Student: How can a binder grip an exposed β-sheet dotted with acids, bases and histidines?

Tutor: It has to cover a shallow surface while accommodating polar groups that are otherwise comfortable in water. This sheet belongs to an HPF/RaiA family ribosome-associated protein from a Planctomycetota bacterium.

Student: Here is the target: MHIQFNTDSSIEGRDTLFASFRPDIEKTLERFSEHLTRLEIHVSDVNGDKKADDDVHCTLEARREGKKPNVVTNQAANPRQAVLGAVDKLKRSLESDLGRERDKARR

And the starting minibinder: SELRAFEGIEIIANFYARKAKTEPVEASVIFDAMMNEAGGSKLLLKLIKDMMKVTKGPILTLKDFKKFRKLLKKYKKKVKANQ

The two are predicted to dock like this:
């Protein structure tokens, strides 16, 4: 599984940040690694009605061979929470899709 | 909430607008992702439908994303009015 990690320019320390939570991402998604060809992660601050930079957003796009991508988003107070929360959403999304595909195959 | 679902749609649009600068983005991918974020909200489903109406082909152009940004601004007001 190839993991691509990107941030907006307002997020400092991109490579160190990714290294800090890459093991947790890989552990959480380990059982899907045979299905996933690519995982793209983008972390950004969102401009809105909120006070300065206390809202962090994460988008994940996960690709499987021959399947439509799974895309999830998450919002949290800091990059680690935003990313790991998004990874948990992706896990649930993949579990749901694989469960449906297994049920369809048995019918 | 409807506001958080709208913000999710907005984030997806920004994510794919950036990708569209360097690689093709399929319209079906972005709309499927936005549909999942909409969570059954009739207002947000209409936003996505309006985005589909202004899309000309299966591969999104930067012009399409400019139209999406205008729709997002319009619907942001409607979402906030429902809060």
């Amino acid at each position: 599984m190839h993991i691509q990690f990107n941030t907006d320019s307002s997020i400092e320390g991109r490579d160190t940040l990714f290294a800090s939570f890459r093991p947790d991402i890989e552990k959480t998604l380990e059982r899907f690694s045979e299905h996933l060809t690519r995982l793209e992660i983008h972390v950004s601050d969102v401009n809105g009605d909120k006070k300065a930079d206390d809202d962090v957003h994460c988008t994940l796009e996960a690709r499987r061979e021959g399947k439509k991508p799974n895309v999830v988003t998450n919002q949290a107070a800091n990059p680690r929470q935003a990313v790991l929360g998004a990874v948990d959403k992706l896990k649930r999304s993949l579990e749901s899709d694989l469960g449906r595909e297994r049920d369809k195959a048995r019918r | 909430s409807e506001l958080r679902a709208f913000e999710g749609i907005e984030i997806i649009a920004n994510f794919y607008a950036r990708k569209a600068k360097t690689e093709p983005v399929e319209a079906s991918v972005i709309f499927d992702a936005m549909m999942n974020e909409a969570g059954g909200s009739k207002l947000l489903l209409k936003l996505i439908k309006d985005m589909m109406k202004v899309t000309k082909g299966p591969i999104l152009t930067l012009k399409d994303f400019k139209k999406f940004r205008k729709l997002l601004k319009k619907y942001k007001k409607k979402v906030k009015a429902n809060q």

Tutor: The structures are computed, and every change in binding is likewise a prediction, not a measurement. Each mutant is compared with the template, the best design so far. Residues I mention up to position 37 are the binder's, and those from 38 onward are the target's.

Student: What does I11M/F15A do?

Tutor: It is predicted to bind more tightly and becomes the template. In the first helix, Ile11 touches only the target's His57, whereas the longer Met11 also reaches Thr73, Asn74 and Gln75. Ala15 gives up the phenyl ring's contacts with Glu40 and Glu61, and Arg18 loses His42. Methionine's reach plausibly outweighs those losses.

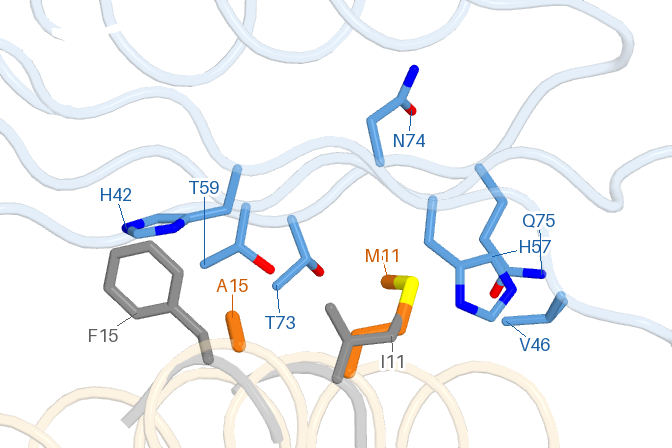
I11M/F15A near His42, His57, Thr59 and Thr73, with old side chains gray, new ones orange and target residues blue. Throughout, dashed lines are the polar contacts of just the one model drawn; the discussion ignores those that don't recur across predictions.

Student: And E7D/E23D?

Tutor: The modelled interface deteriorates sharply, and no reliable pose emerges. Glu7 only grazes the target's Gln75, and the loop residue Glu23 lies near the like-charged Glu40. Those contacts don't explain why shortening both acids costs so much.

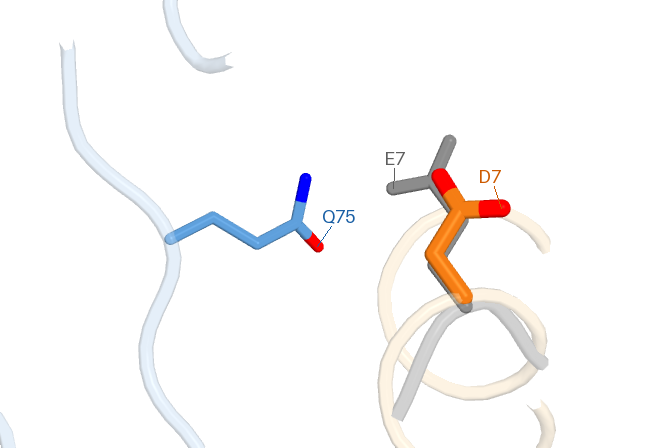
E7D beside Gln75, overlaid on the earlier design's pose.

Student: What about E7T/M11T?

Tutor: This mutant is predicted to bind more weakly. Thr7 gains packing against His57 and Gln75, and Thr11 hydrogen-bonds to His57. That apparently cannot replace methionine's spread across Thr73, Asn74 and Gln75.

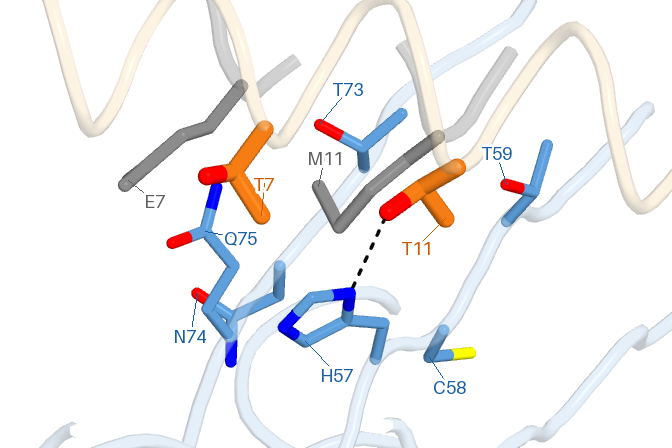
E7T/M11T near His57, Thr73 and Gln75.

Student: Suppose we make A15F/V29D.

Tutor: The modelled interface improves, and both mutations enter the template. The restored Phe15 covers Glu40, His42, Thr59 and Glu61, and Arg18 regains His42. In the second helix, Asp29 keeps valine's contact with Pro69 and adds salt bridges to the target's Arg63 and Lys68. Either mutation could be responsible.

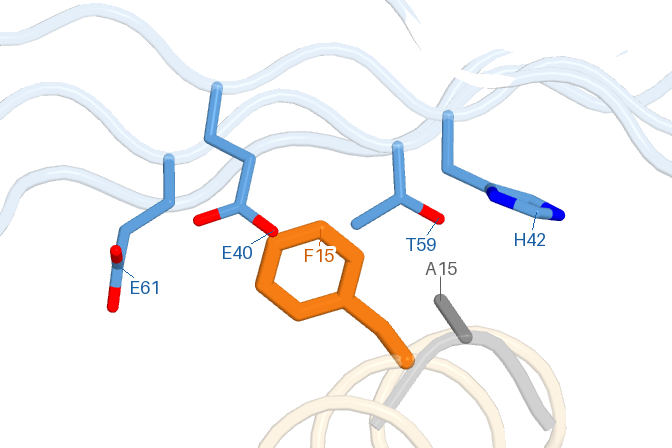
A15F against Glu40, His42, Thr59 and Glu61.

Student: How does F15L/S28Y fare?

Tutor: It is predicted to bind much worse. Of the ring's four partners, Leu15 keeps only Thr59, suggesting that a branched chain covers this patch poorly. Tyr28 also forfeits serine's hydrogen bond to the target's Lys68.

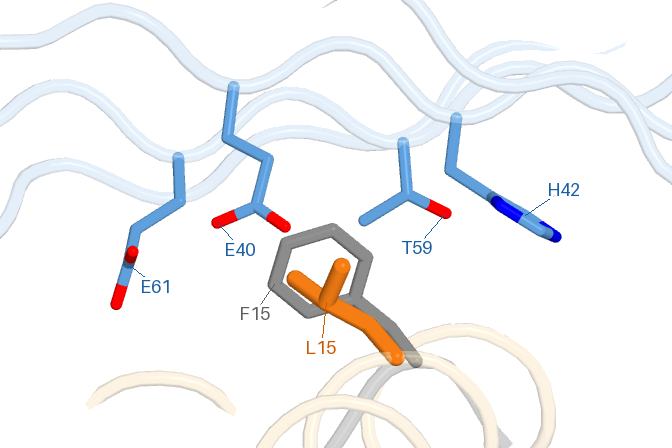
F15L facing Glu40, His42, Thr59 and Glu61.

Student: And F15Y/E37P?

Tutor: Binding is predicted to be weaker. Tyr15 keeps the ring's contacts and adds hydrogen bonds to Glu40 and Glu61. However, Pro37 abandons glutamate's hydrogen bond and packing with Thr73, and proline may disturb the second helix. Tyrosine itself need not be at fault.

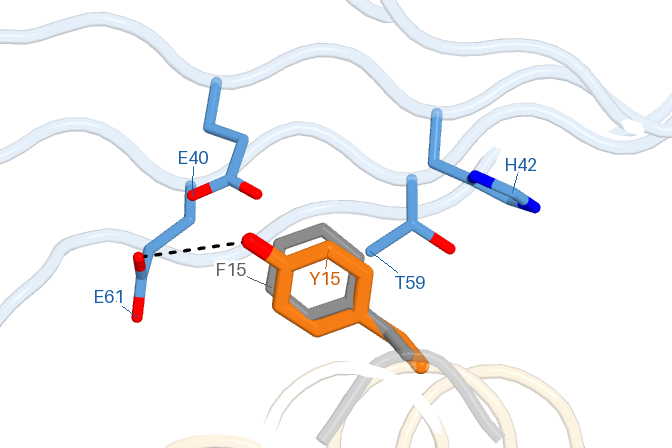
F15Y among Glu40, His42, Thr59 and Glu61.

Student: What happens with K19L/D29M?

Tutor: The modelled interface deteriorates badly. Lys19 forms salt bridges with Glu40 and Glu61, despite the nearby Arg38 and Arg63, while Leu19 hardly reaches the target. Met29 keeps Pro69 but cannot pair with Arg63 or Lys68. Losing both sets of salt bridges is the likely cost.

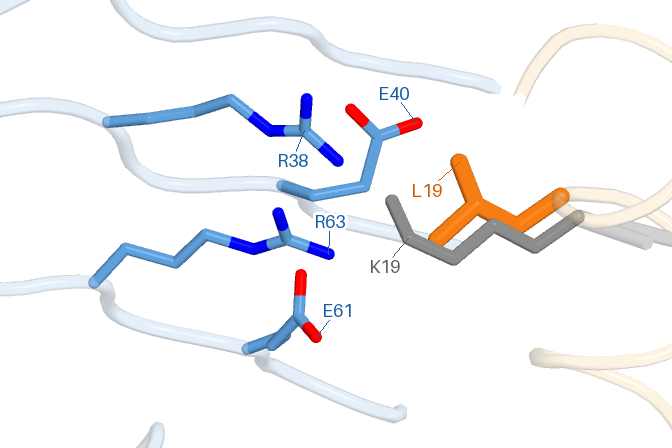
K19L near Arg38, Glu40, Glu61 and Arg63.

Student: What of M11S/D29V?

Tutor: Predicted binding is essentially unchanged, so the template stays. Ser11 trades methionine's broad packing for a hydrogen bond to His57, which Glu7 now also touches. Val29 retains Pro69 without the salt bridges. Neither methionine nor aspartate seems indispensable.

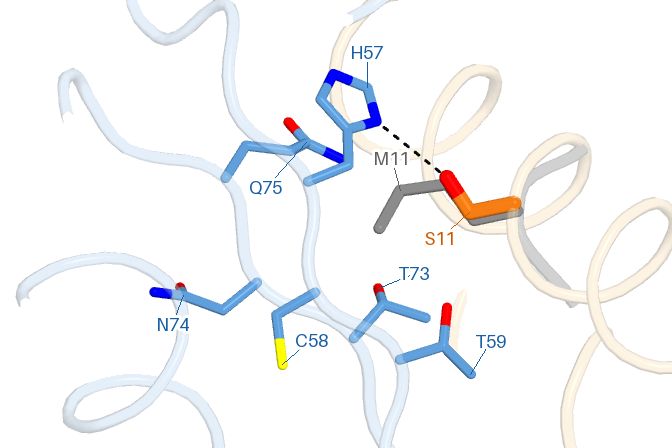
M11S near His57, Cys58, Thr73 and Gln75.

Student: And F15H/S28T?

Tutor: This one is predicted to bind far more weakly. His15 touches Thr59 and hydrogen-bonds to Glu61 but leaves Glu40 and His42, so the smaller, polar ring seems a poor substitute. Thr28 also drops the hydrogen bond to Lys68.

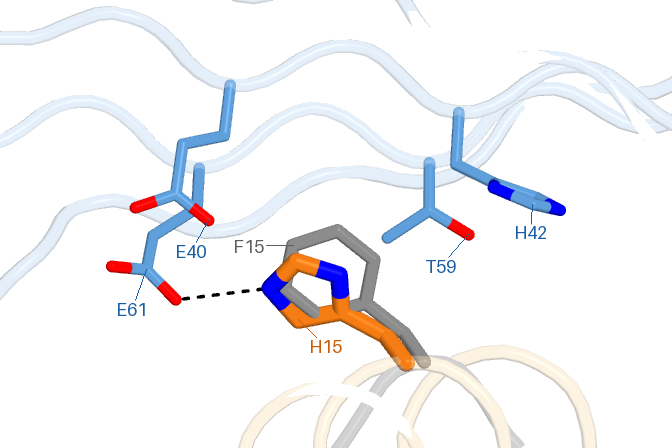
F15H facing Glu40, His42, Thr59 and Glu61.

Student: How about M11T/D29V?

Tutor: It is predicted to bind worse. Thr11 swaps methionine's packing for a hydrogen bond to His57, Val29 lacks the salt bridges, and Ile12 loses Val71. Only a methyl group at position 11 separates this from M11S/D29V, so threonine appears less suitable than serine, perhaps because its branch sits awkwardly in the helix.

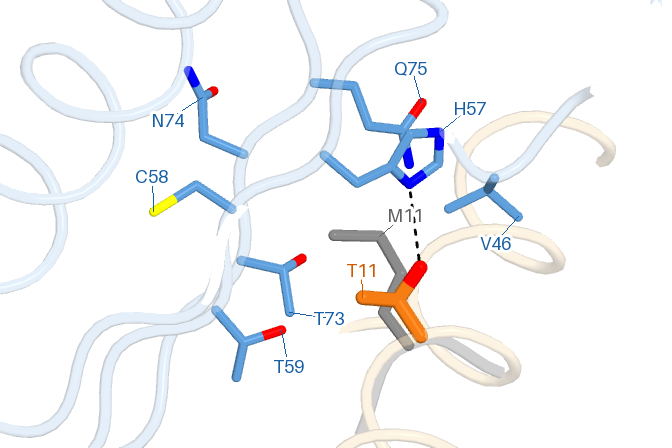
M11T near His57, Cys58, Thr73 and Gln75.

Student: What does F15H/R18N give?

Tutor: The modelled interface deteriorates markedly. His15 again misses Glu40 and His42, and the short Asn18 loses arginine's hydrogen bond and packing with His42. Tyr16 lets go of Glu61 too, and Ile12 of Val71, suggesting a wider loosening of the first helix's grip.

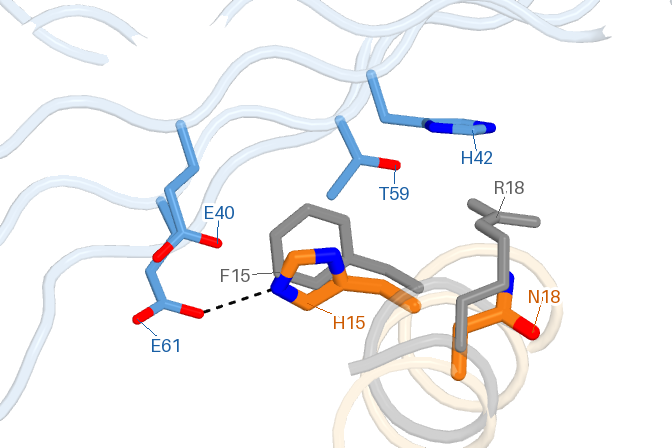
F15H/R18N near Glu40, His42, Thr59 and Glu61.

Student: And E7L/I12L?

Tutor: Much weaker binding is predicted. Leu7 packs against His57 in place of glutamate's hydrogen bond to Gln75 in this template. Leu12 keeps Thr73 but loses Val71, and Asp29 parts from Arg63. These modest shifts don't fully explain the large drop.

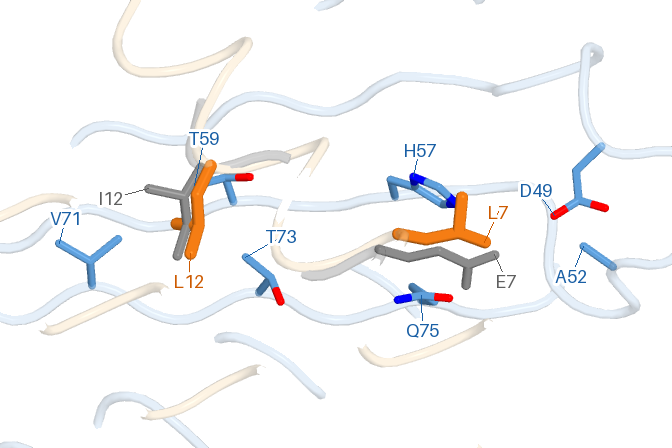
E7L/I12L near His57, Val71, Thr73 and Gln75.

Student: What about M11Y/D32A?

Tutor: That is predicted to bind far worse. Tyr11 contacts only His57, perhaps because a rigid ring cannot follow the sheet as methionine does. Ala32 removes a salt bridge to the target's Lys68, and Glu37 loses its packing on Thr73.

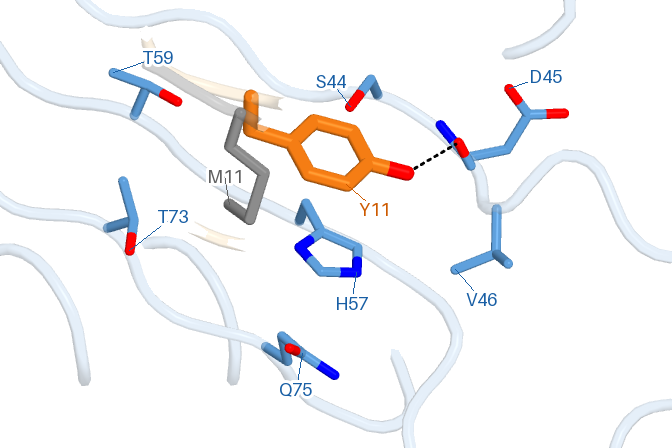
M11Y near His57, Thr73 and Gln75.

Student: How does R18S/A33K turn out?

Tutor: The modelled interface deteriorates severely. Ser18 no longer holds His42. Lys33 touches Val71 as alanine does, but its bulk may push the second helix aside, since Asp29 loses Arg63 and Glu37 stops packing on Thr73.

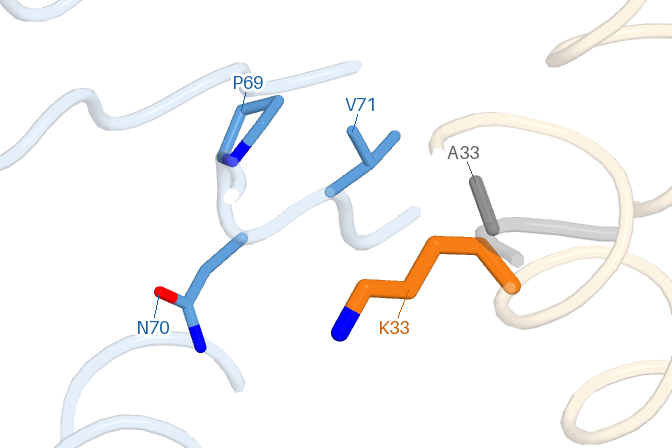
A33K beside Pro69, Asn70 and Val71.

Student: And E7I/I12V?

Tutor: It is predicted to bind better and takes over as the template. Ile7 packs against Gln75 instead of hydrogen-bonding to it, while Arg4 gains a hydrogen bond to that residue's backbone. Val12 only brushes Val71 and Thr73, where isoleucine packs. The smaller side chain may let the helix settle, but the two contributions cannot be separated.

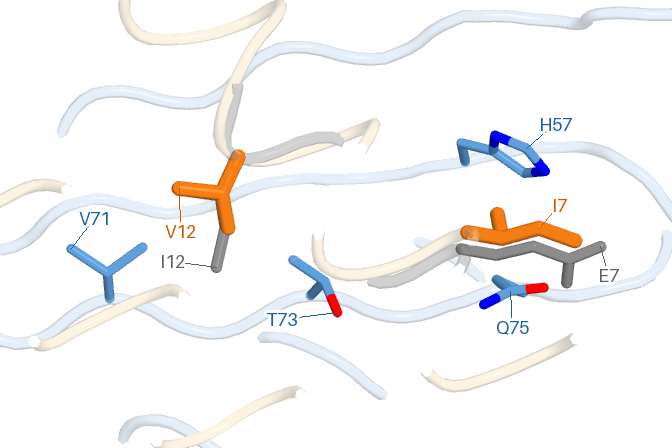
E7I/I12V near His57, Val71, Thr73 and Gln75.

Student: What does M11T/F15K do?

Tutor: It is predicted to bind far more weakly, with no trustworthy pose. Met11 and Phe15 together cover much of the sheet, and a short polar residue and a flexible cation probably cannot replace them, even with target acids nearby.

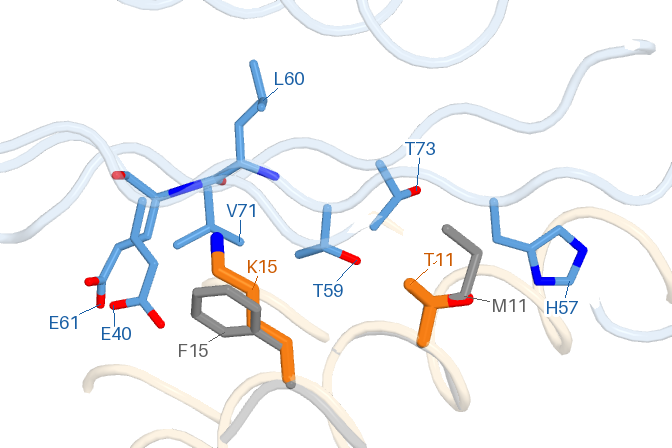
M11T/F15K near Glu40, His57, Thr59 and Glu61, overlaid on the earlier design's pose.

Student: And V12A/K19Y?

Tutor: Predicted binding is much worse, again without a dependable pose. Ala12 shortens a side chain already making little contact, while Tyr19 removes the charge that pairs with Glu40 and Glu61. I suspect the lysine matters more, though neither mutation is isolated.

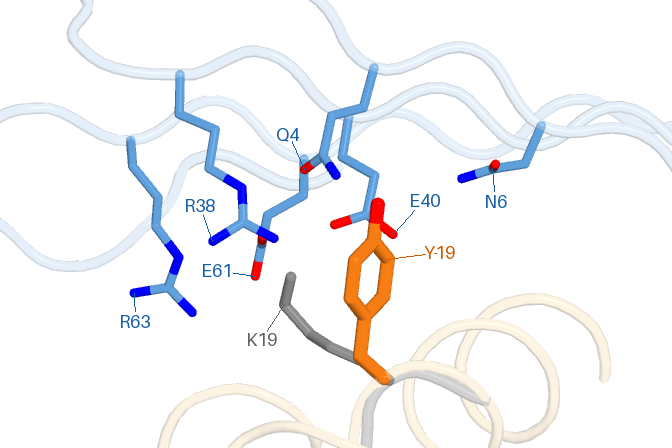
K19Y near Arg38, Glu40, Glu61 and Arg63, overlaid on the earlier design's pose.

Student: What about R18V/A33S?

Tutor: The modelled interface deteriorates. Ser33 preserves alanine's contact with Val71, but Val18 loses both the hydrogen bond and the packing with His42, which seems the likelier cause.

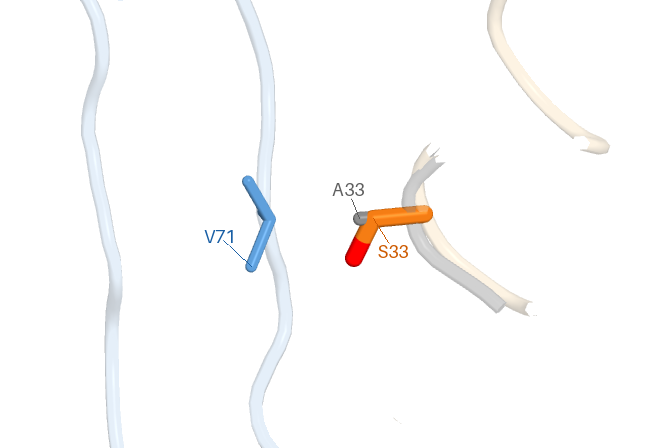
A33S beside Val71.

Student: Which design comes out best overall?

Tutor: The one carrying E7I/I11M/I12V/V29D. It has a confidently modelled interface and is predicted to bind much more tightly than the start: SELRAFIGIEMVANFYARKAKTEPVEASDIFDAMMNEAGGSKLLLKLIKDMMKVTKGPILTLKDFKKFRKLLKKYKKKVKANQ

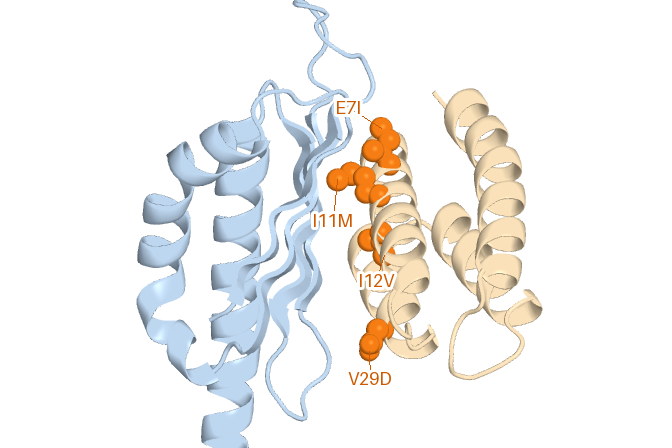
The final complex, with the target pale blue, the binder pale orange and side chains that differ from the start as orange spheres.

Student: So what does this target want from a binder?

Tutor: The predictions favor a first helix that lays Phe15 across the target's Glu40, His42, Thr59 and Glu61. Around that ring, Tyr16 hydrogen-bonds to Glu61, the long Arg18 reaches His42, and the positive Lys19 pairs with both acids. Flexible Met11 spans His57 to Gln75, although serine is tolerated alongside Val29. Ile7 and Val12 are favored as a pair, with Arg4 holding Gln75.

On the second helix, they favor a small residue at 33 against Val71, and Glu37 to hydrogen-bond with Thr73. Asp29 is less certain, since it keeps Pro69 but not its salt bridges in the final model.

With the caution that mutations come in pairs, the predictions argue against leucine, histidine or lysine at 15, threonine or tyrosine at 11, short side chains at 18, uncharged ones at 19, lysine at 33 and proline at 37.